# A nanobody against a response regulator domain

The surface this nanobody covers is a helix with an exposed hydrophobic face, flanked by an acidic loop and the edge of a β-sheet. It belongs to a response regulatory domain-containing protein from unclassified Candidatus Aminicenantes. All structures and binding outcomes here come from computation, and none has been checked by experiment.

Target sequence: MKFKILIVEDESIVALDIASLVKEMGYEVCGLVYSGEEALKVAERTSPDIVLLDIGLPGEVDGLTVAEQLKEKHQVAIVFLTGYTDETIETRLRSLQPLGILTKPVDDIAMKEILTKYNQAKK

Starting nanobody: EVQLVESGGGLVRAGGSLRLSCAASLRTDLLDLVTIGWFRQDPGKEREFVAAIRWSDGSTSYPDSVKGRFTISKDNARNAVYLQMNNLKPEDTAVYYCAVLANTGWDPKRYGYWGQGTQVTVSS

Here is the predicted structure of the unmutated complex.
Amino acid sequence: MKFKILIVEDESIVALDIASLVKEMGYEVCGLVYSGEEALKVAERTSPDIVLLDIGLPGEVDGLTVAEQLKEKHQVAIVFLTGYTDETIETRLRSLQPLGILTKPVDDIAMKEILTKYNQAKK
Amino acid sequence: EVQLVESGGGLVRAGGSLRLSCAASLRTDLLDLVTIGWFRQDPGKEREFVAAIRWSDGSTSYPDSVKGRFTISKDNARNAVYLQMNNLKPEDTAVYYCAVLANTGWDPKRYGYWGQGTQVTVSS
């Protein structure tokens, strides 16, 4: 049985690269979505185990709000994807107790390390 | 990396037919995560949506300008998408492009990979 990953990323090239990486690592990708609203809808239908969430999503609902609503409803592990880090943003992200925080472009080794923590926690 | 190769363009008289092909060099297991679309463009104009197919369930979409005349289809064995264009009109003259979207809808600004295009010319 494969753990399910929902990918929330508005750039198709980046989204497909991440999907390829996590599939090679043995995960199922249950969705690729580009907005926070769609992420919430798809999460209801597919019950992902892990959400990879770009905090810089376009639109009116920011990535932190999406993360809060996802964690309120379910037992999801969240990995934040960010284009840059500063102390204020990082503090807010860590307050949500994510599985990890990755800077873009996503490093394969860093992603593997974060997802391995998830696997170990579920044993 | 994704590559898209269009073919099948050419010169045809009004009322005729052409079939365009788009070969996608994308892993088969990623195809279930994408929508592949056709767009067309006259010189000096914006690209116009023509047809799209979601790979996972085969659902299709067309604008009114081509509905009933154009049909998009896919071939799982060849990782290819086809556009059958019937009853062609001079206003269908354009460069036709194939594009891939990571299953997020029809918005042209969100398509990440584009082919080089194939010319379709419809003469009276």
């Amino acid at each position: 049985m494969k753990f399910k990953i929902l990918i929330v990323e508005d750039e198709s090239i980046v989204a497909l690269d991440i999907a390829s990486l996590v599939k090679e690592m043995g995960y199922e990708v249950c969705g690729l979505v580009y907005s926070g609203e769609e992420a919430l809808k798809v999460a209801e239908r597919t019950s992902p185990d892990i959400v990879l969430l770009d905090i810089g999503l376009p639109g009116e609902v920011d990535g932190l709000t999406v993360a809060e609503q996802l964690k309120e409803k379910h037992q999801v592990a969240i990995v934040f994807l960010t284009g840059y880090t500063d102390e204020t943003i990082e503090t807010r992200l860590r307050s949500l107790q994510p599985l990890g925080i990755l800077t873009k472009p996503v490093d394969d080794i860093a992603m593997k390390e974060i997802l391995t923590k998830y696997n170990q926690a579920k044993k | 990396e994704v590559q898209l190769v269009e073919s099948g363009g050419g010169l045809v008289r009004a009322g005729g037919s052409l079939r365009l092909s788009c070969a996608a060099s994308l892993r088969t297991d990623l195809l279930d995560l994408v929508t592949i679309g056709w767009f067309r463009q006259d010189p000096g104009k914006e690209r116009e949506f023509v047809a799209a197919i979601r790979w996972s369930d085969g659902s299709t979409s067309y604008p009114d300008s081509v509905k009933g005349r154009f049909t998009i289809s896919k071939d799982n064995a060849r990782n290819a998408v086809y556009l059958q264009m019937n009853n062609l009109k001079p206003e269908d003259t354009a460069v036709y492009y194939c594009a891939v979207l990571a299953n997020t809808g029809w918005d042209p600004k969100r398509y990440g990979y584009w082919g080089q295009g194939t010319q379709v010319t419809v003469s009276s």

Numbering runs sequentially along each chain, without an antibody scheme. Mutations are always in the binder, and each variant is compared with the parent sequence, the best design so far.

## CDR1 and CDR3 along the helix

D29R + L33E + Y113L is predicted to bind far worse. In the parent sequence, binder Asp29 rests against target Lys23, Leu33 against target Val29 and Leu32, and Tyr113 against target Ile13 and Leu16. The variant cannot be placed reliably. Arginine beside lysine and glutamate on a hydrophobic patch are both plausible liabilities.

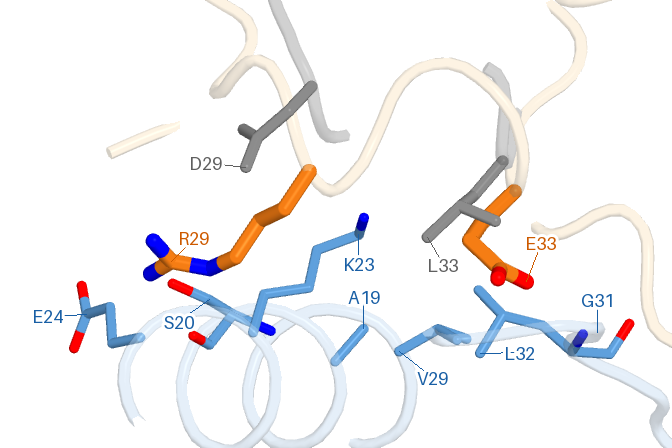
D29R and L33E near target Lys23, Val29 and Leu32, overlaid on the parent pose, with old side chains gray, new ones orange and target residues blue. Throughout, dashed lines are the polar contacts of just the one model drawn; some don't hold up in repeat predictions, and the text doesn't count them.

L30M + L33Q + A102L also impairs predicted binding severely. Binder Leu30 normally covers target Ala19, Ser20 and Lys23, while Ala102 touches target Leu16 and hydrogen-bonds through its backbone to Ser12. No dependable pose emerges. Polarity at 33 or bulk at 102 could be responsible.

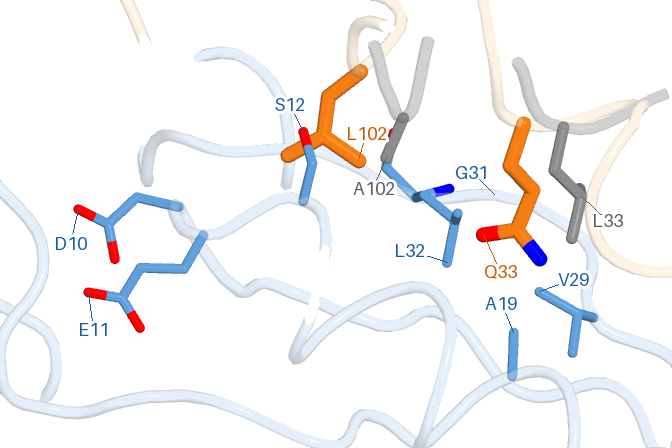
A102L and L33Q near target Ser12, Val29 and Leu32, overlaid on the parent pose.

## CDR3 beside Ser12 and the sheet edge

L101A + N103G is a better predicted binder. Before and after, position 101 only grazes target Ser12, and 103 target Leu32. The gain appears elsewhere: binder Arg110 hydrogen-bonds to the backbone of target Asp10. Smaller residues may let the loop settle. Both mutations enter the parent sequence.

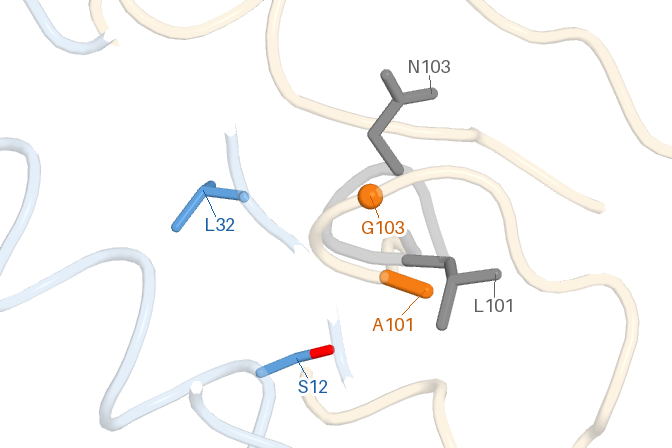
N103G and L101A with target Ser12 and Leu32.

A102P + G105Y + W106P is predicted to bind worse. Binder Tyr105 gains a hydrogen bond to target Arg45, and position 106 still makes no lasting contact. Pro102 reaches target Leu32 but, lacking an amide hydrogen, forfeits the backbone bond to Ser12. Binder Arg110 also loses its bond to the Asp10 backbone.

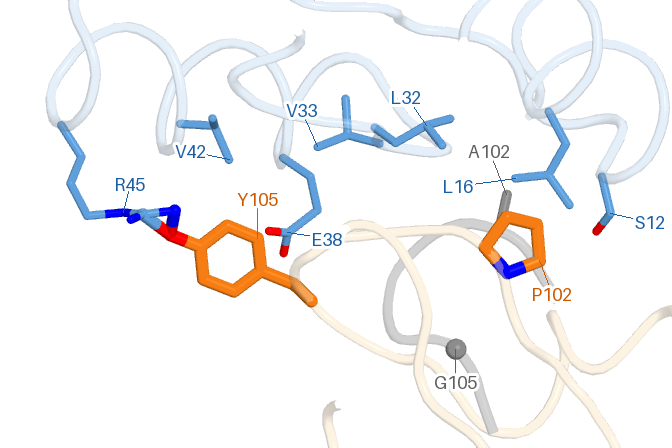
A102P and G105Y with target Ser12, Leu16, Leu32 and Arg45.

A102P + G103N likewise impairs predicted binding. The restored Asn103 holds no steady contact, though binder Thr104 now meets target Val33. Proline again removes the bond to target Ser12, a shared loss that suggests this bond matters.

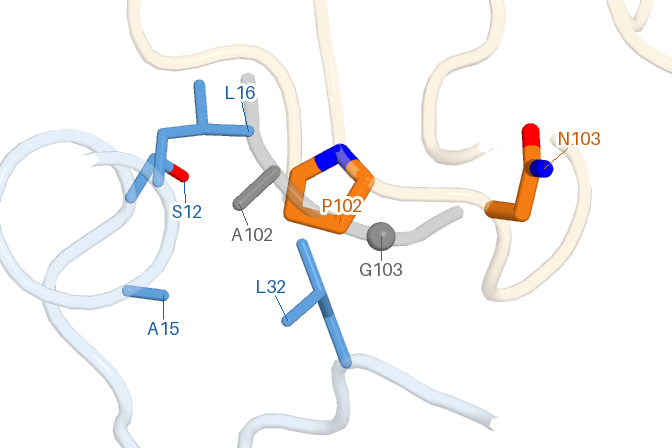
A102P and G103N with target Ser12, Leu16 and Leu32.

## The CDR3 loop and the helix ends

R27H + G103E + Y113W is a much poorer predicted binder, with no trustworthy pose. Binder Arg27 had hydrogen-bonded to target Ser20 and formed a salt bridge with Glu24, which the shorter, mostly neutral histidine is unlikely to retain. Added bulk at 103, near target Leu32, or at 113, over Ile13 and Leu16, may also contribute.

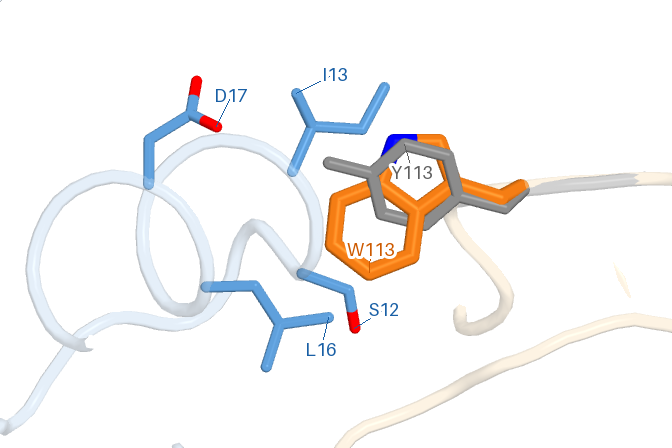
Y113W near target Ile13 and Leu16, overlaid on the parent pose.

A101L + T104D + Y111F leaves predicted binding about the same. Binder Leu101 now leans on target Tyr34, while 104 and 111 remain without steady contacts. That gain may be offset as binder Arg110 loses the target's Asp10 backbone and Tyr113 leaves its Leu16. The parent sequence stays.

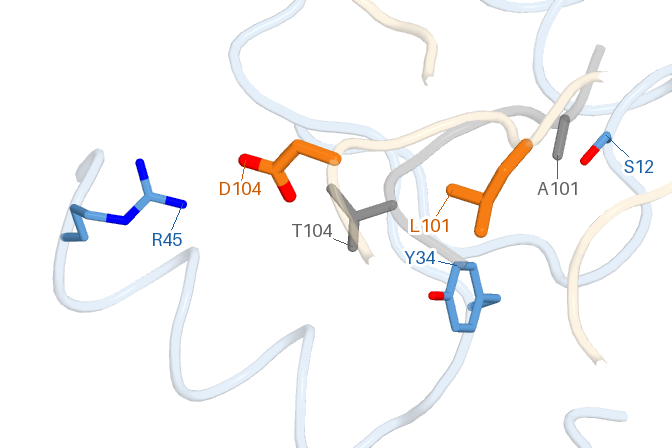
A101L and T104D with target Ser12, Tyr34 and Arg45.

R27K + L31F + G112A is predicted to improve binding. Binder Lys27 keeps arginine's bonds to target Ser20 and Glu24, and Phe31, like leucine, makes no lasting contact. The methyl group of Ala112 settles against target Ile13, which glycine only brushed. This is a plausible but unisolated cause, and all three mutations are carried forward.

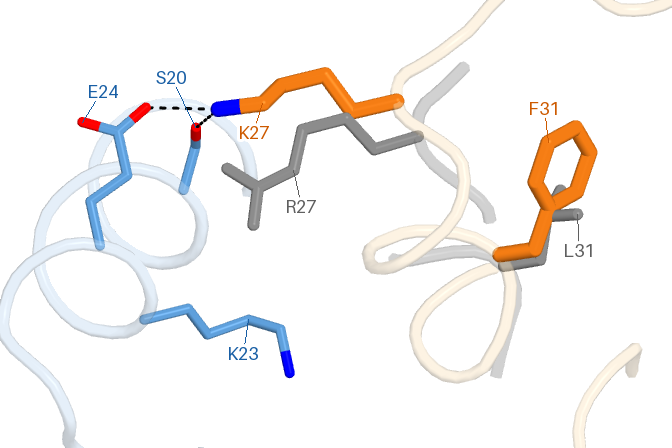
R27K and L31F with target Ser20, Lys23 and Glu24.

## The patch around Leu16 and Leu32

With V34Q + G103Y, the nanobody is predicted to bind far worse, and its placement is uncertain. Binder Val34 had given target Leu16 a nonpolar partner, a role glutamine suits poorly. Tyrosine may also crowd the spot where Gly103 skimmed target Leu32 and Tyr34.

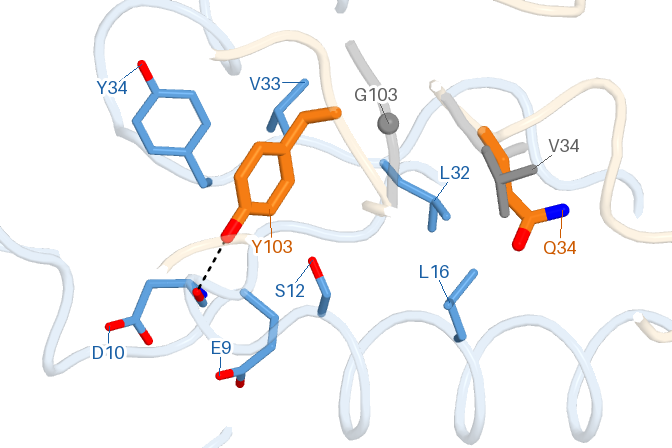
G103Y and V34Q with target Leu16, Leu32 and Tyr34.

D29R + L30H + A101P sharply impairs predicted binding. Arginine again replaces the aspartate beside target Lys23, histidine brings polarity to Leu30's place on the helix, and proline constrains CDR3 near target Ser12. Without a reliable pose, these effects cannot be separated.

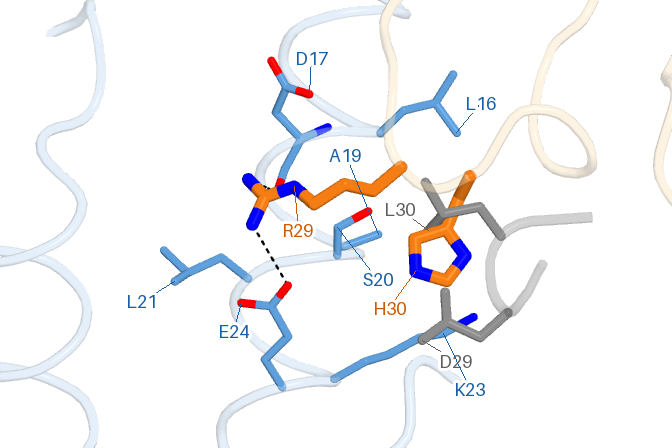
L30H and D29R with target Ala19, Ser20 and Lys23.

L33I + G103S + Y113M is a far poorer predicted binder. Ile33 trades target Val29 for Leu16 while keeping Leu32, Ser103 meets target Tyr34, and Met113 extends from target Ile13 to Ser12 and Leu16. Binder Leu30 also gains target Leu16, and binder Asp32 pairs with Lys23, but Ala112 loses Ile13. These contacts do not explain so large a drop.

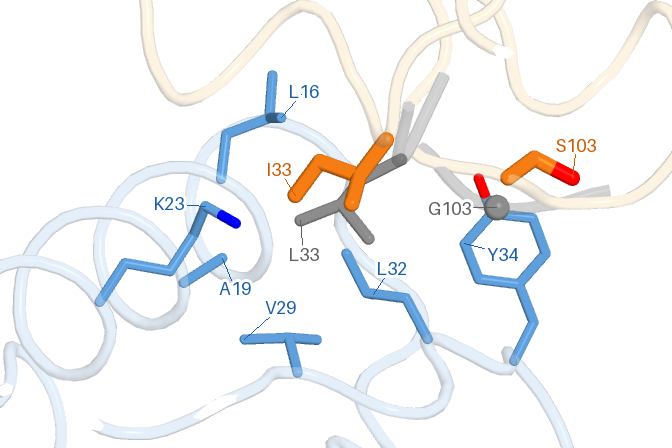
L33I and G103S with target Leu16, Val29, Leu32 and Tyr34.

T104G + Y111F + Y113W is predicted to bind better. Where binder Tyr113 had come to touch only target Ile13, the broader tryptophan ring spans Ser12, Ile13 and Leu16. Binder Leu30 reaches Leu16 too, while Gly104 grazes the sheet edge and Phe111 makes no steady contact. Fuller hydrophobic coverage probably helps, and tryptophan's earlier failure likely reflects its accompanying mutations. All three join the parent sequence.

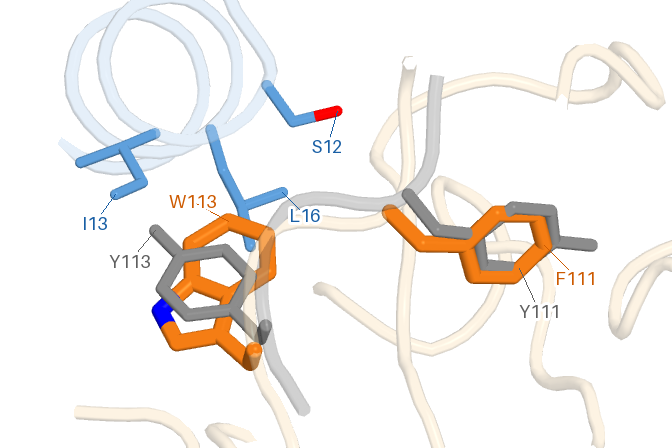
Y113W and Y111F with target Ser12, Ile13 and Leu16.

Predicted binding is much worse with L33A + G103R + W113V, and the nanobody adopts a different pose. Ala33 loses target Val29 and Leu32, and Val113 only brushes target Leu16 and Leu32. Arg103 forms a salt bridge with target Asp17, which apparently cannot replace the lost hydrophobic contact.

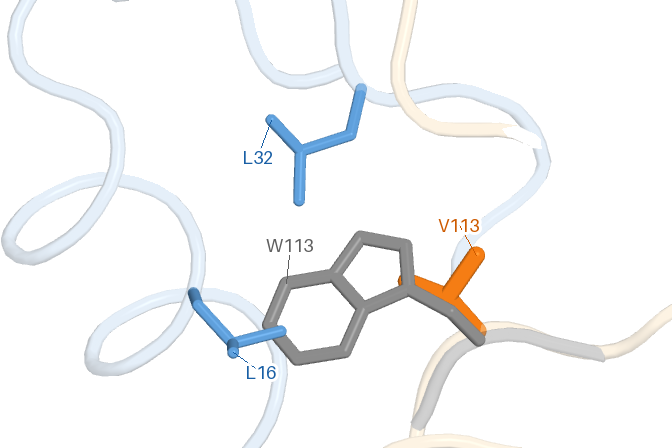
W113V with target Leu16 and Leu32, the old binder overlaid on the new pose.

## The acidic loop

L30R + G103S + R110H is predicted to impair binding greatly, leaving no credible pose. In the parent sequence, binder Arg110 hydrogen-bonds to the backbones of target Glu9 and Asp10, lies against Tyr34, and binds Ser12 through its own backbone. Histidine lacks that reach. Besides the change at 103, Arg30 also brings charge near target Leu16 and Lys23.

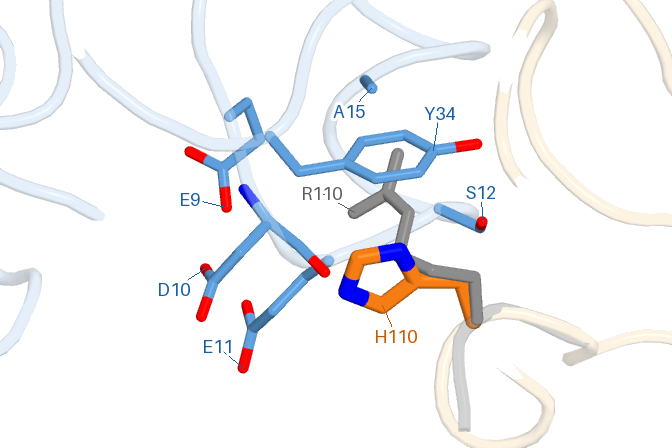
R110H near target Glu9, Asp10 and Tyr34, overlaid on the parent pose.

L33R + R110N is also a much poorer predicted binder, with no reliable placement. Asparagine is probably too short to reproduce arginine's bonds to the acidic loop, while Arg33 puts charge where leucine covered target Val29 and Leu32. Either could suffice.

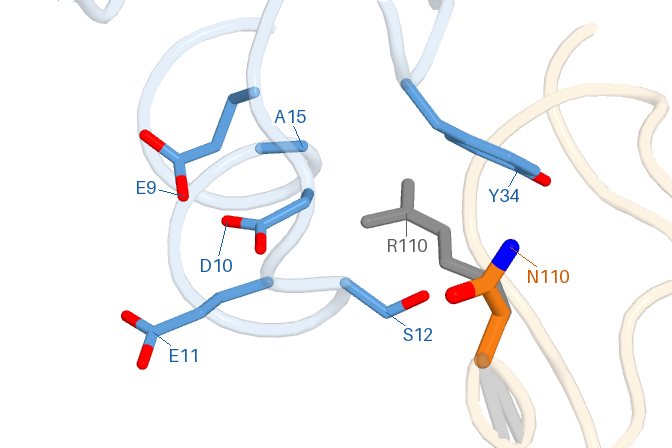
R110N near target Glu9, Asp10 and Tyr34, overlaid on the parent pose.

## The helix face and the CDR3 tip

D29S + L30V + G103K is predicted to bind far worse, in a different pose. Binder Ser29 loses target Lys23, and Val30 shifts from target Leu16, Ser20 and Lys23 to Ser12 and Ile13. Lys103 only grazes target Asp17. The shorter CDR1 side chains may no longer hold their place along the helix.

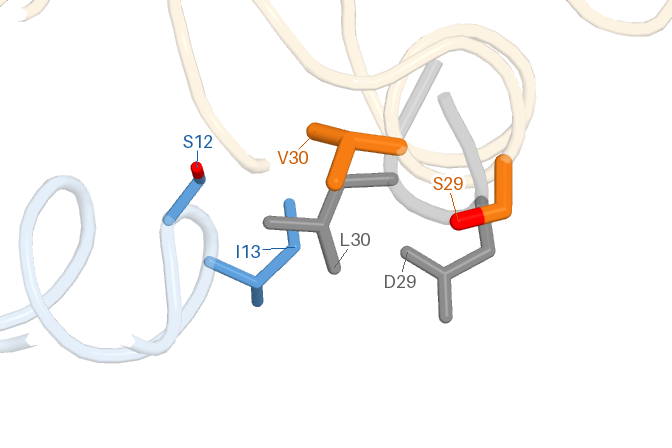
L30V and D29S with target Ser12 and Ile13, the old binder overlaid on the new pose.

A102L + G103L + W113M greatly impairs predicted binding. Leu102 adds contacts with target Ala15, Leu16 and Tyr34, but its backbone bond moves from Ser12 to Tyr34. Leu103 still only skims target Leu32, and Met113 keeps Ile13 and Leu16 but loses Ser12. Wider contact at 102 apparently cannot compensate for the weakened hold on Ser12.

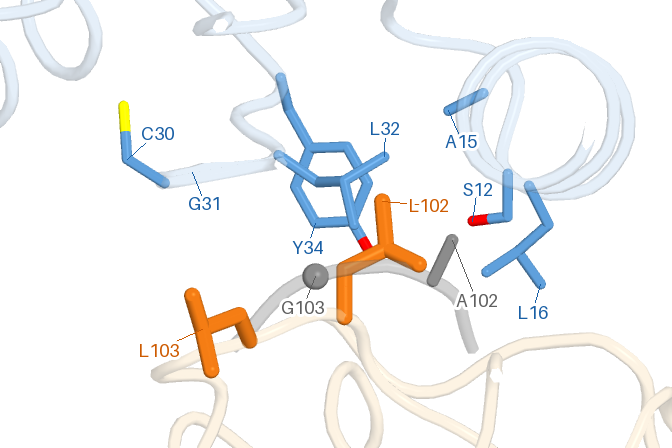
A102L and G103L with target Ser12, Ala15, Leu16, Leu32 and Tyr34.

## What this target wants from a binder

The best design carries R27K + L31F + L101A + N103G + T104G + Y111F + G112A + Y113W. It is predicted to bind far better than the starting nanobody, with a confidently modelled interface.

Final nanobody: EVQLVESGGGLVRAGGSLRLSCAASLKTDLFDLVTIGWFRQDPGKEREFVAAIRWSDGSTSYPDSVKGRFTISKDNARNAVYLQMNNLKPEDTAVYYCAVAAGGGWDPKRFAWWGQGTQVTVSS

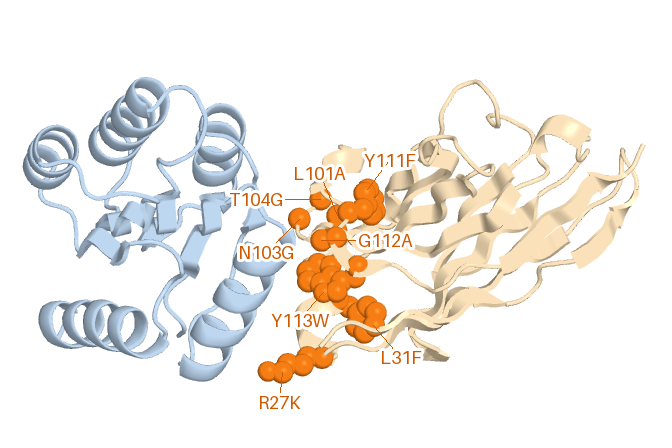
The final complex, with the target pale blue, the binder pale orange and side chains changed from the start as orange spheres.

The predictions favor hydrophobic coverage of the helix and sheet edge. Binder Leu30, Val34 and Trp113 surround target Leu16, Ala112 and Trp113 cover target Ile13, and binder Leu33 rests on target Val29 and Leu32.

Polar anchors flank this core. The models favor lysine or arginine at binder position 27 for target Ser20 and Glu24, aspartate at 29 beside target Lys23, and arginine at 110 for the acidic loop. They also favor small residues at the CDR3 tip: Ala102 with its backbone free to bond to target Ser12, glycine at 103, and Gly105, whose backbone bonds to target Tyr34.

The predictions disfavor polar or charged residues at binder positions 30, 33 and 34, proline or leucine at 102, bulk at 103, and shorter side chains at 110. Because every variant combines mutations, these preferences are inferences rather than isolated effects.